Fitting a nanobody to a NifU domain

Our target is the NIF system FeS cluster assembly NifU N-terminal domain-containing protein from Alphaproteobacteria: MNANLYEDPIMNHARSGVGAGRLDAPDASVTLDNPLCGDRITLDVTLDGDRVSAVGHHVRGCALCQAAAAVMAAAAVGEDQGAAETARTALATMLEGGTAPDGPWAELAVFEPVRGHKSRHECVLLPLEALAKVTAGTSAED

Our starting binder is this nanobody, numbered sequentially along its chain: QVQLVETGGGLVQPGGSLRLSCTASGFAFSYNPMTWYRQAPGKQRELVAVIRGGTNTTNYTDSVRGRFTISRDNTKNMVYLQMNSLKPEDTAVYYCNVNLPNSWGQGTQVTVSS

Here is the predicted structure of the unmutated complex.
Amino acid sequence: MNANLYEDPIMNHARSGVGAGRLDAPDASVTLDNPLCGDRITLDVTLDGDRVSAVGHHVRGCALCQAAAAVMAAAAVGEDQGAAETARTALATMLEGGTAPDGPWAELAVFEPVRGHKSRHECVLLPLEALAKVTAGTSAED
Amino acid sequence: QVQLVETGGGLVQPGGSLRLSCTASGFAFSYNPMTWYRQAPGKQRELVAVIRGGTNTTNYTDSVRGRFTISRDNTKNMVYLQMNSLKPEDTAVYYCNVNLPNSWGQGTQVTVSS
């Protein structure tokens, strides 16, 4: 009945390990904590021109945060630096009851079941918050 | 031990077609997104296409949308790029990649010329 290990998209993403690990020579890095649930992400990116070319992350947290980090890592490759904030806003909107994202971020729809679990929204949002911050900061200091 | 080997490039006339292949090893292929990039001489490397693991959803840069198709075979750890209606501006070295910086293969040259 609950053999959802193979049919549970969230858990499959959490176990996939996409993007897991630190990059040796990132162009930018950020660490964010969620004080409400205790999750932490450290996120590294590299850029080829204006586009994200690689994503590395280290997540200490729940399966929702791990799954969100994997979906983020899979979708971010090939997106420009402005896409992260748009994706974060779209995910937040979907979690509040709006429509699911489309295009390169469409896999975020696997988190629709989290809509009714408001205490878990930030677990799902944390990786995209980190991506938006780290990509906005790539032009900060020389 | 990530290894990425691109093949299938060549010289083709405008309007022609080529199919590129990439053999991948050393990572959990089925879950990772696979990408094709290209780099023309003197130009920045640019993303051409991505195919995501799991869902197999795809995306393309605008200049190739409708002409190129990315696909994958998870049983053979291969990714493909079918290139139709080729134009001179598609001339480049094409690389496949996985979300691992500094793990590039040698690429395969595509030349579209009369």

Nothing here has been tested at the bench, so every structure and every effect on binding is a model's prediction.

We begin with R52F, in the binder's CDR2. Per the model, it probably lowers affinity for the target. The arginine rests against P104 in a target loop, whereas with phenylalanine the model cannot place the binder reliably. Perhaps this spot needs a flexible, charged side chain, and a rigid ring is neither. The starting design remains our baseline.

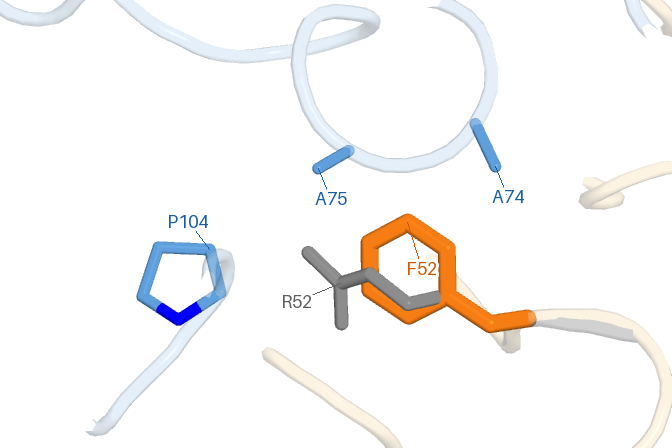
R52F laid onto the earlier pose near target A74, A75 and P104, with the old side chain gray, the new one orange and target residues blue. In every panel, a dashed line is a polar contact in that particular model; the discussion ignores those that don't recur across predictions.

Next comes P33Y, in CDR1. Under this mutation, predicted affinity goes down. The proline sits against A74 on a target helix, and the tyrosine variant finds no dependable pose. A compact ring may fit there in a way that a big aromatic cannot, so we keep proline.

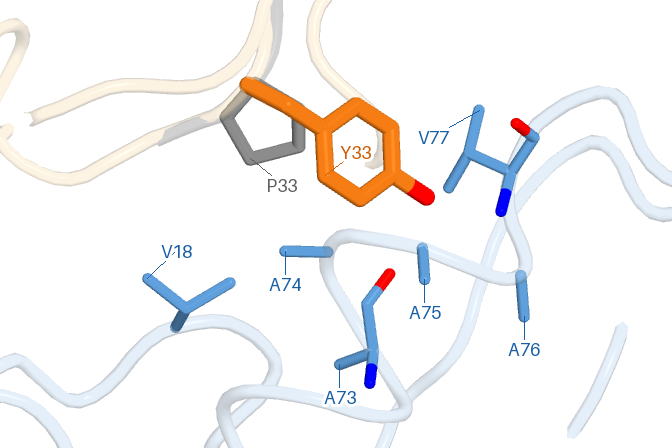
P33Y laid onto the earlier pose, beside target V18, A74 and V77.

Round three is R52K, which at first pass seems to help predicted binding. Where arginine lay on target P104, lysine touches A75, hydrogen bonds to its backbone and forms a salt bridge with E79. Binder N102 also picks up a hydrogen bond to target D24. Pairing a positive charge with an acid and a backbone oxygen plausibly explains the gain. This becomes the baseline.

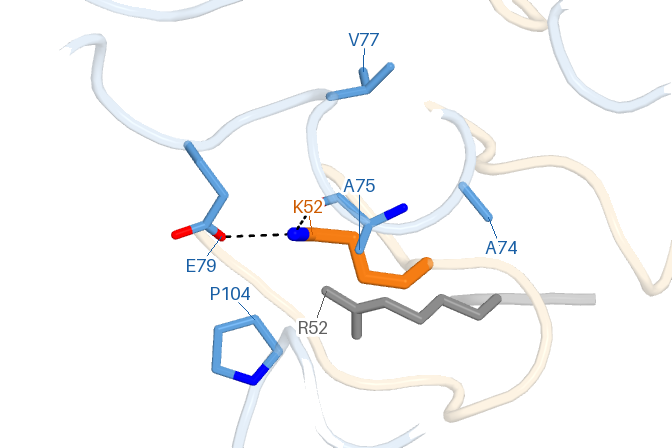
R52K with target A75, E79 and P104.

Now take V50Y, also in CDR2. The model finds it likely to be highly detrimental to binding, relative to the baseline. Valine nestles against target V77 and G78, but with tyrosine no convincing complex emerges. A small hydrophobic group lying so close to the target's backbone probably has little room to grow. Valine stays.

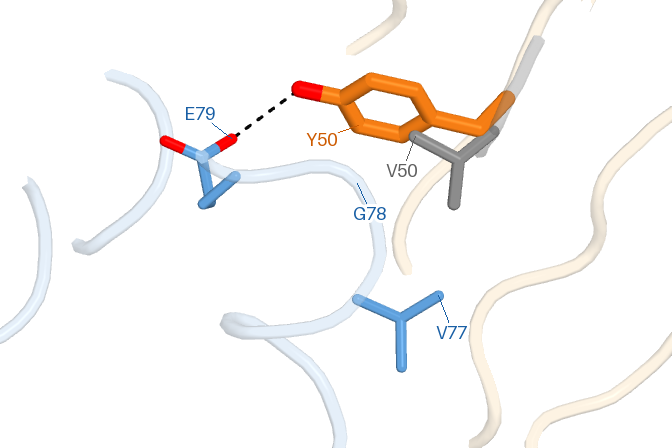
V50Y with target V77, G78 and E79.

Round five combines N32W, P33E and V50A. This variant should, by prediction, bind far less tightly than the baseline. In the baseline, binder N32 touches target V18, P33 covers A74 and V77, and V50 meets V77 and G78. Afterwards the pose is too uncertain to read. Added bulk, a charge on a nonpolar patch and lost packing are all suspects, but we cannot separate them. We keep none of the three.

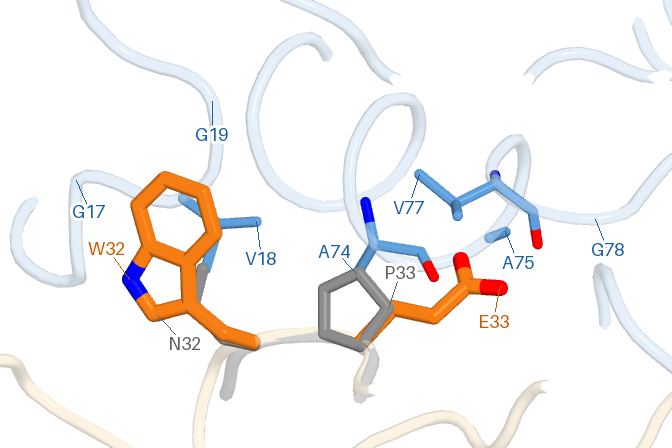
P33E and N32W laid onto the earlier pose, near target V18, A74 and V77.

What about P33A alone? Were the binder to take it on, the expected result would be a large loss of binding. Proline's contacts with target A74 and V77 give way to an unresolved pose. Since larger and smaller replacements both fare badly, I infer that proline supplies a particular shape, and perhaps stiffens CDR1 too. We leave it in place.

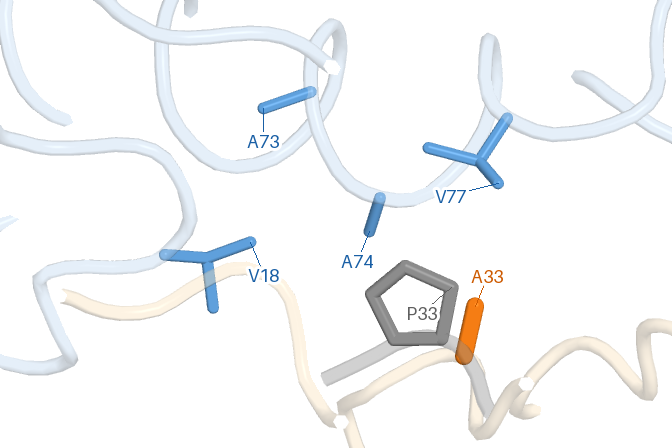
P33A with target V18, A74 and V77.

We return to CDR2 for T55Q. Per the model, it probably lowers affinity sharply. The threonine only grazes target P104, A106 and E107, yet the glutamine variant has no trustworthy placement. Such light contacts don't explain so large an effect. The baseline stands.

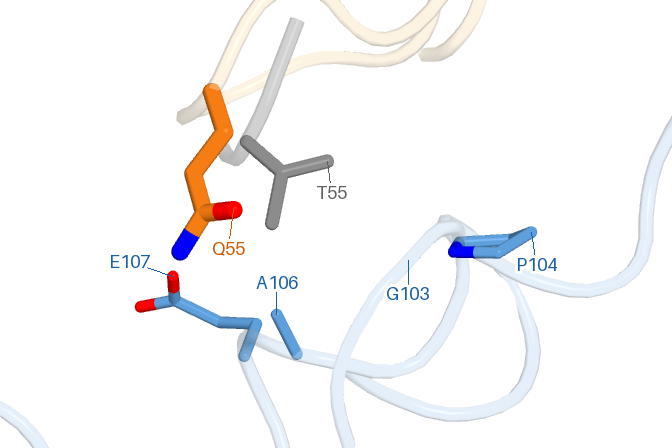
T55Q with target P104, A106 and E107.

Under T35R, in CDR1, computed affinity goes down steeply. This threonine just brushes target V77, and with arginine the model no longer settles on a complex. A long, charged side chain may be hard to accommodate beside that hydrophobic residue. We retain threonine.

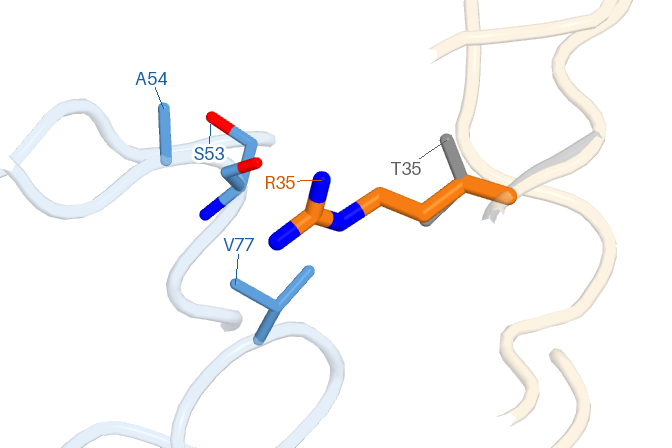
T35R laid onto the earlier pose, near target S53, A54 and V77.

Round nine takes us to CDR3 with N99W, which seems to hurt predicted binding badly. The asparagine lies against A54 on a target strand and hydrogen bonds to the backbone of neighboring V55. With tryptophan, we get no reliable pose. Its large ring may keep the loop from approaching the strand, and we set it aside.

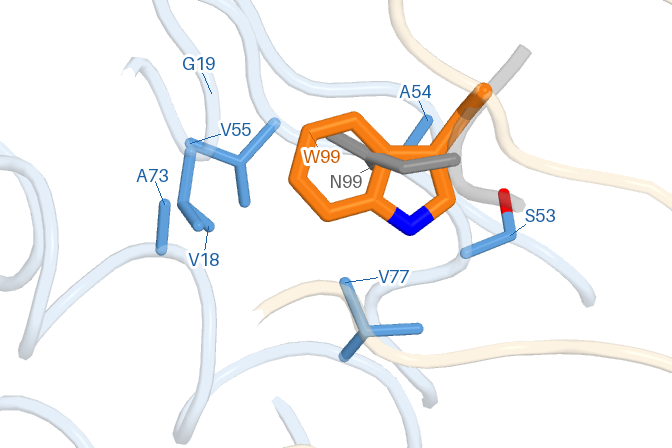
N99W with target A54, V55 and V77.

Back in CDR1, Y31S is predicted to be very detrimental to binding compared with the baseline. Tyrosine spreads across H13 and S16 on a target helix, while the serine variant cannot be positioned with confidence. Serine still has a hydroxyl, so the missing piece is probably the broad aromatic surface. Tyrosine stays.

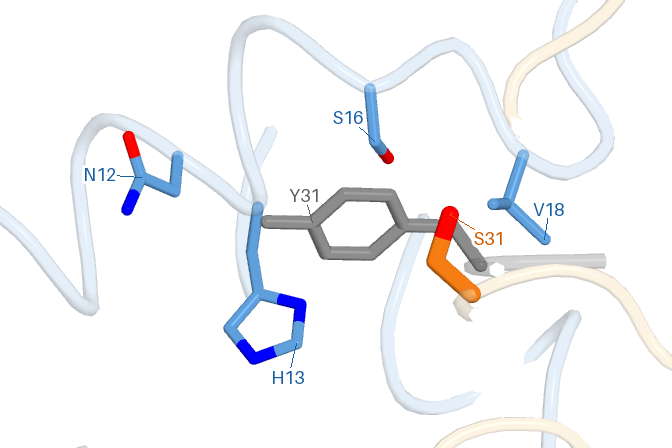
Y31S with target N12, H13 and S16.

Then we have L100T, in CDR3. This variant should, according to the model, bind much more tightly than the baseline. Leucine has no consistent contact with the target, but threonine settles against the V18 and G19 loop and hydrogen bonds to the backbone of G19. A short, polar side chain seems well suited to that exposed backbone.

The rest of the interface shifts as well. Binder N59 and the backbone of Y60 gain hydrogen bonds to target R51, and binder N99 meets target V77. Meanwhile binder N32, P101 and N102 let go of target V18, A54 and D24, respectively. We carry L100T forward alongside R52K.

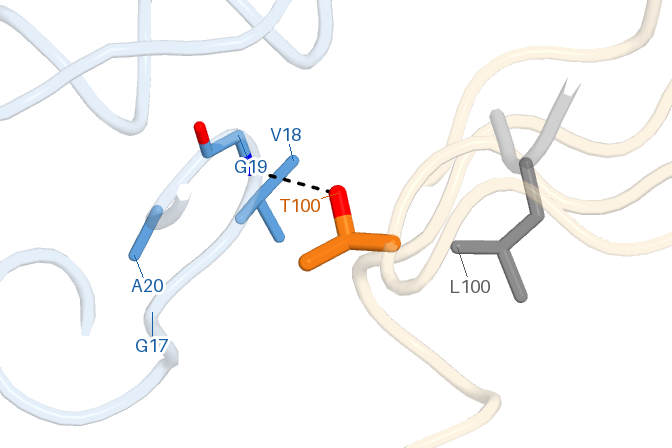
L100T, with the old binder laid onto the new pose, beside target V18 and G19.

Round twelve is the reversal K52R. Were the binder to adopt it, the modelled result would be a loss of binding. Arginine keeps lysine's links to target A75 and E79, and adds a backbone hydrogen bond to V77 and contact with P104. Binder N32 also regains target V18. However, binder V50 loses target G78, and both hydrogen bonds to target R51 disappear. A richer set of local contacts may thus come at a cost elsewhere. Lysine stays in the baseline.

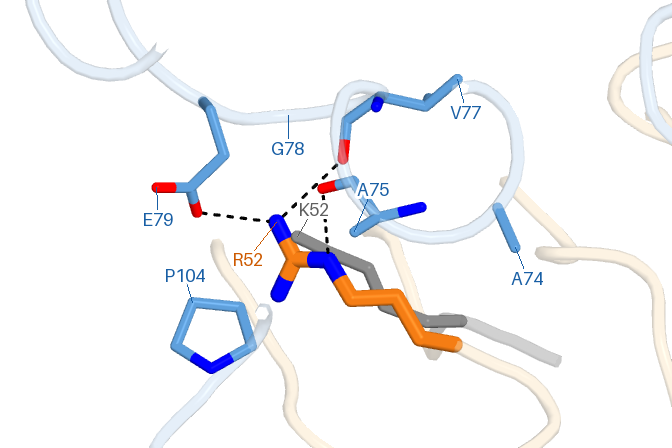
K52R with target A75, V77, E79 and P104.

Now we combine K52R, G54L and N99P. Per the model, the trio probably boosts affinity. Arginine again holds target A75 and E79, adding V77 and P104. At binder position 54, glycine has no lasting contact, whereas leucine leans on target E107, presumably on its hydrocarbon stem. At position 99, asparagine touches target V77 and bonds to the backbone of V55. Proline keeps V77, adds target A54 and bonds to V55 through its own backbone.

Elsewhere, binder Y31, N32 and T57 gain target N12, V18 and G103, respectively, while the bonds to target R51 and the contact of binder L47 with target S53 are lost. Because K52R alone is unfavorable, the gain probably needs at least one of its companions, though we cannot say which. All three enter the baseline.

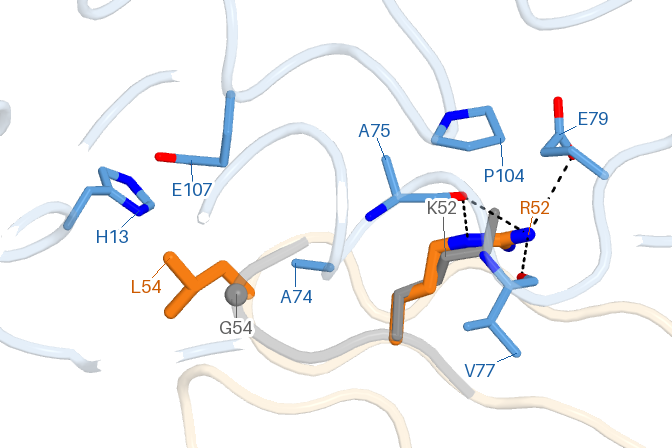
K52R and G54L with target A75, V77, E79, P104 and E107.

Under N32D, in CDR1, predicted affinity falls a long way. Asparagine rests on target V18, which aspartate hardly reaches. Binder T100 gains a hydrogen bond to the backbone of target G19, but binder P33 loses target V77, and P99 loses both A54 and its bond to V55. The two side chains are nearly the same size, so I suspect the new charge beside a nonpolar residue. We keep asparagine.

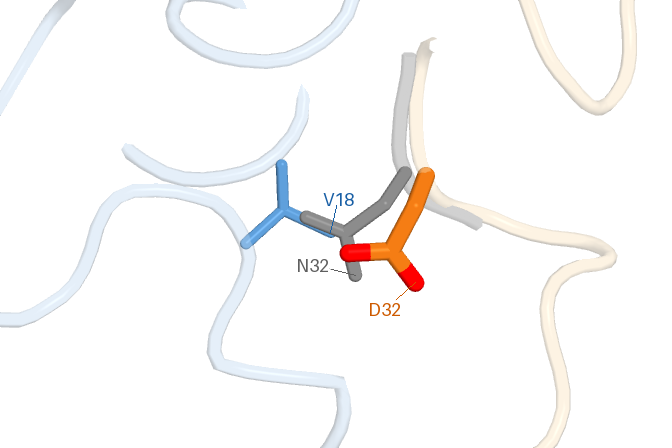
N32D beside target V18.

Round fifteen brings together Y31F, L54K and T57I, a set that seems to hurt predicted binding. Each new side chain keeps its predecessor's target partners: N12, H13 and S16 for position 31, E107 for position 54, and G103 and P104 for position 57. Lysine forms no salt bridge with E107, and binder R52 stops packing against target A75. These contacts don't clearly explain the decline or single out a mutation. The baseline is unchanged.

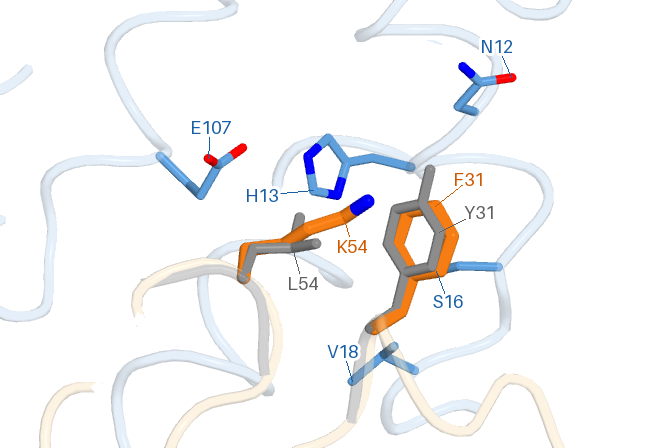
Y31F and L54K with target N12, H13, S16 and E107.

Our best design is therefore the one from round thirteen: QVQLVETGGGLVQPGGSLRLSCTASGFAFSYNPMTWYRQAPGKQRELVAVIRGLTNTTNYTDSVRGRFTISRDNTKNMVYLQMNSLKPEDTAVYYCNVPTPNSWGQGTQVTVSS

It differs from the start by G54L, N99P and L100T, with position 52 back at arginine. Its modelled interface is confident, and it is predicted to bind far better than the starting nanobody.

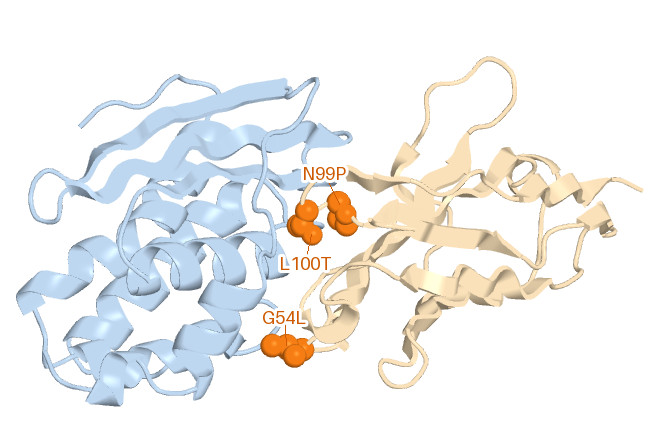
The final complex, with the target pale blue, the binder pale orange and side chains that differ from the start as orange spheres.

So what does this target want? The predictions favor compact side chains around its A54, A74 and V77, supplied here by the binder's P33, V50 and P99. They favor an aromatic at binder position 31 against the target's H13 helix, a neutral asparagine at 32 beside target V18, and a small, polar threonine at 100 against the target's G19 loop. Binder position 52 wants a flexible positive charge that reaches target E79 and the nearby backbone. Lysine does better in isolated comparisons, while arginine features in the best design alongside L54 and P99.

The predictions argue against large aromatics at binder positions 33, 50, 52 and 99, against shrinking 31 or 33, against aspartate at 32, and against lengthening the threonines at 35 and 55, however lightly those two touch the target.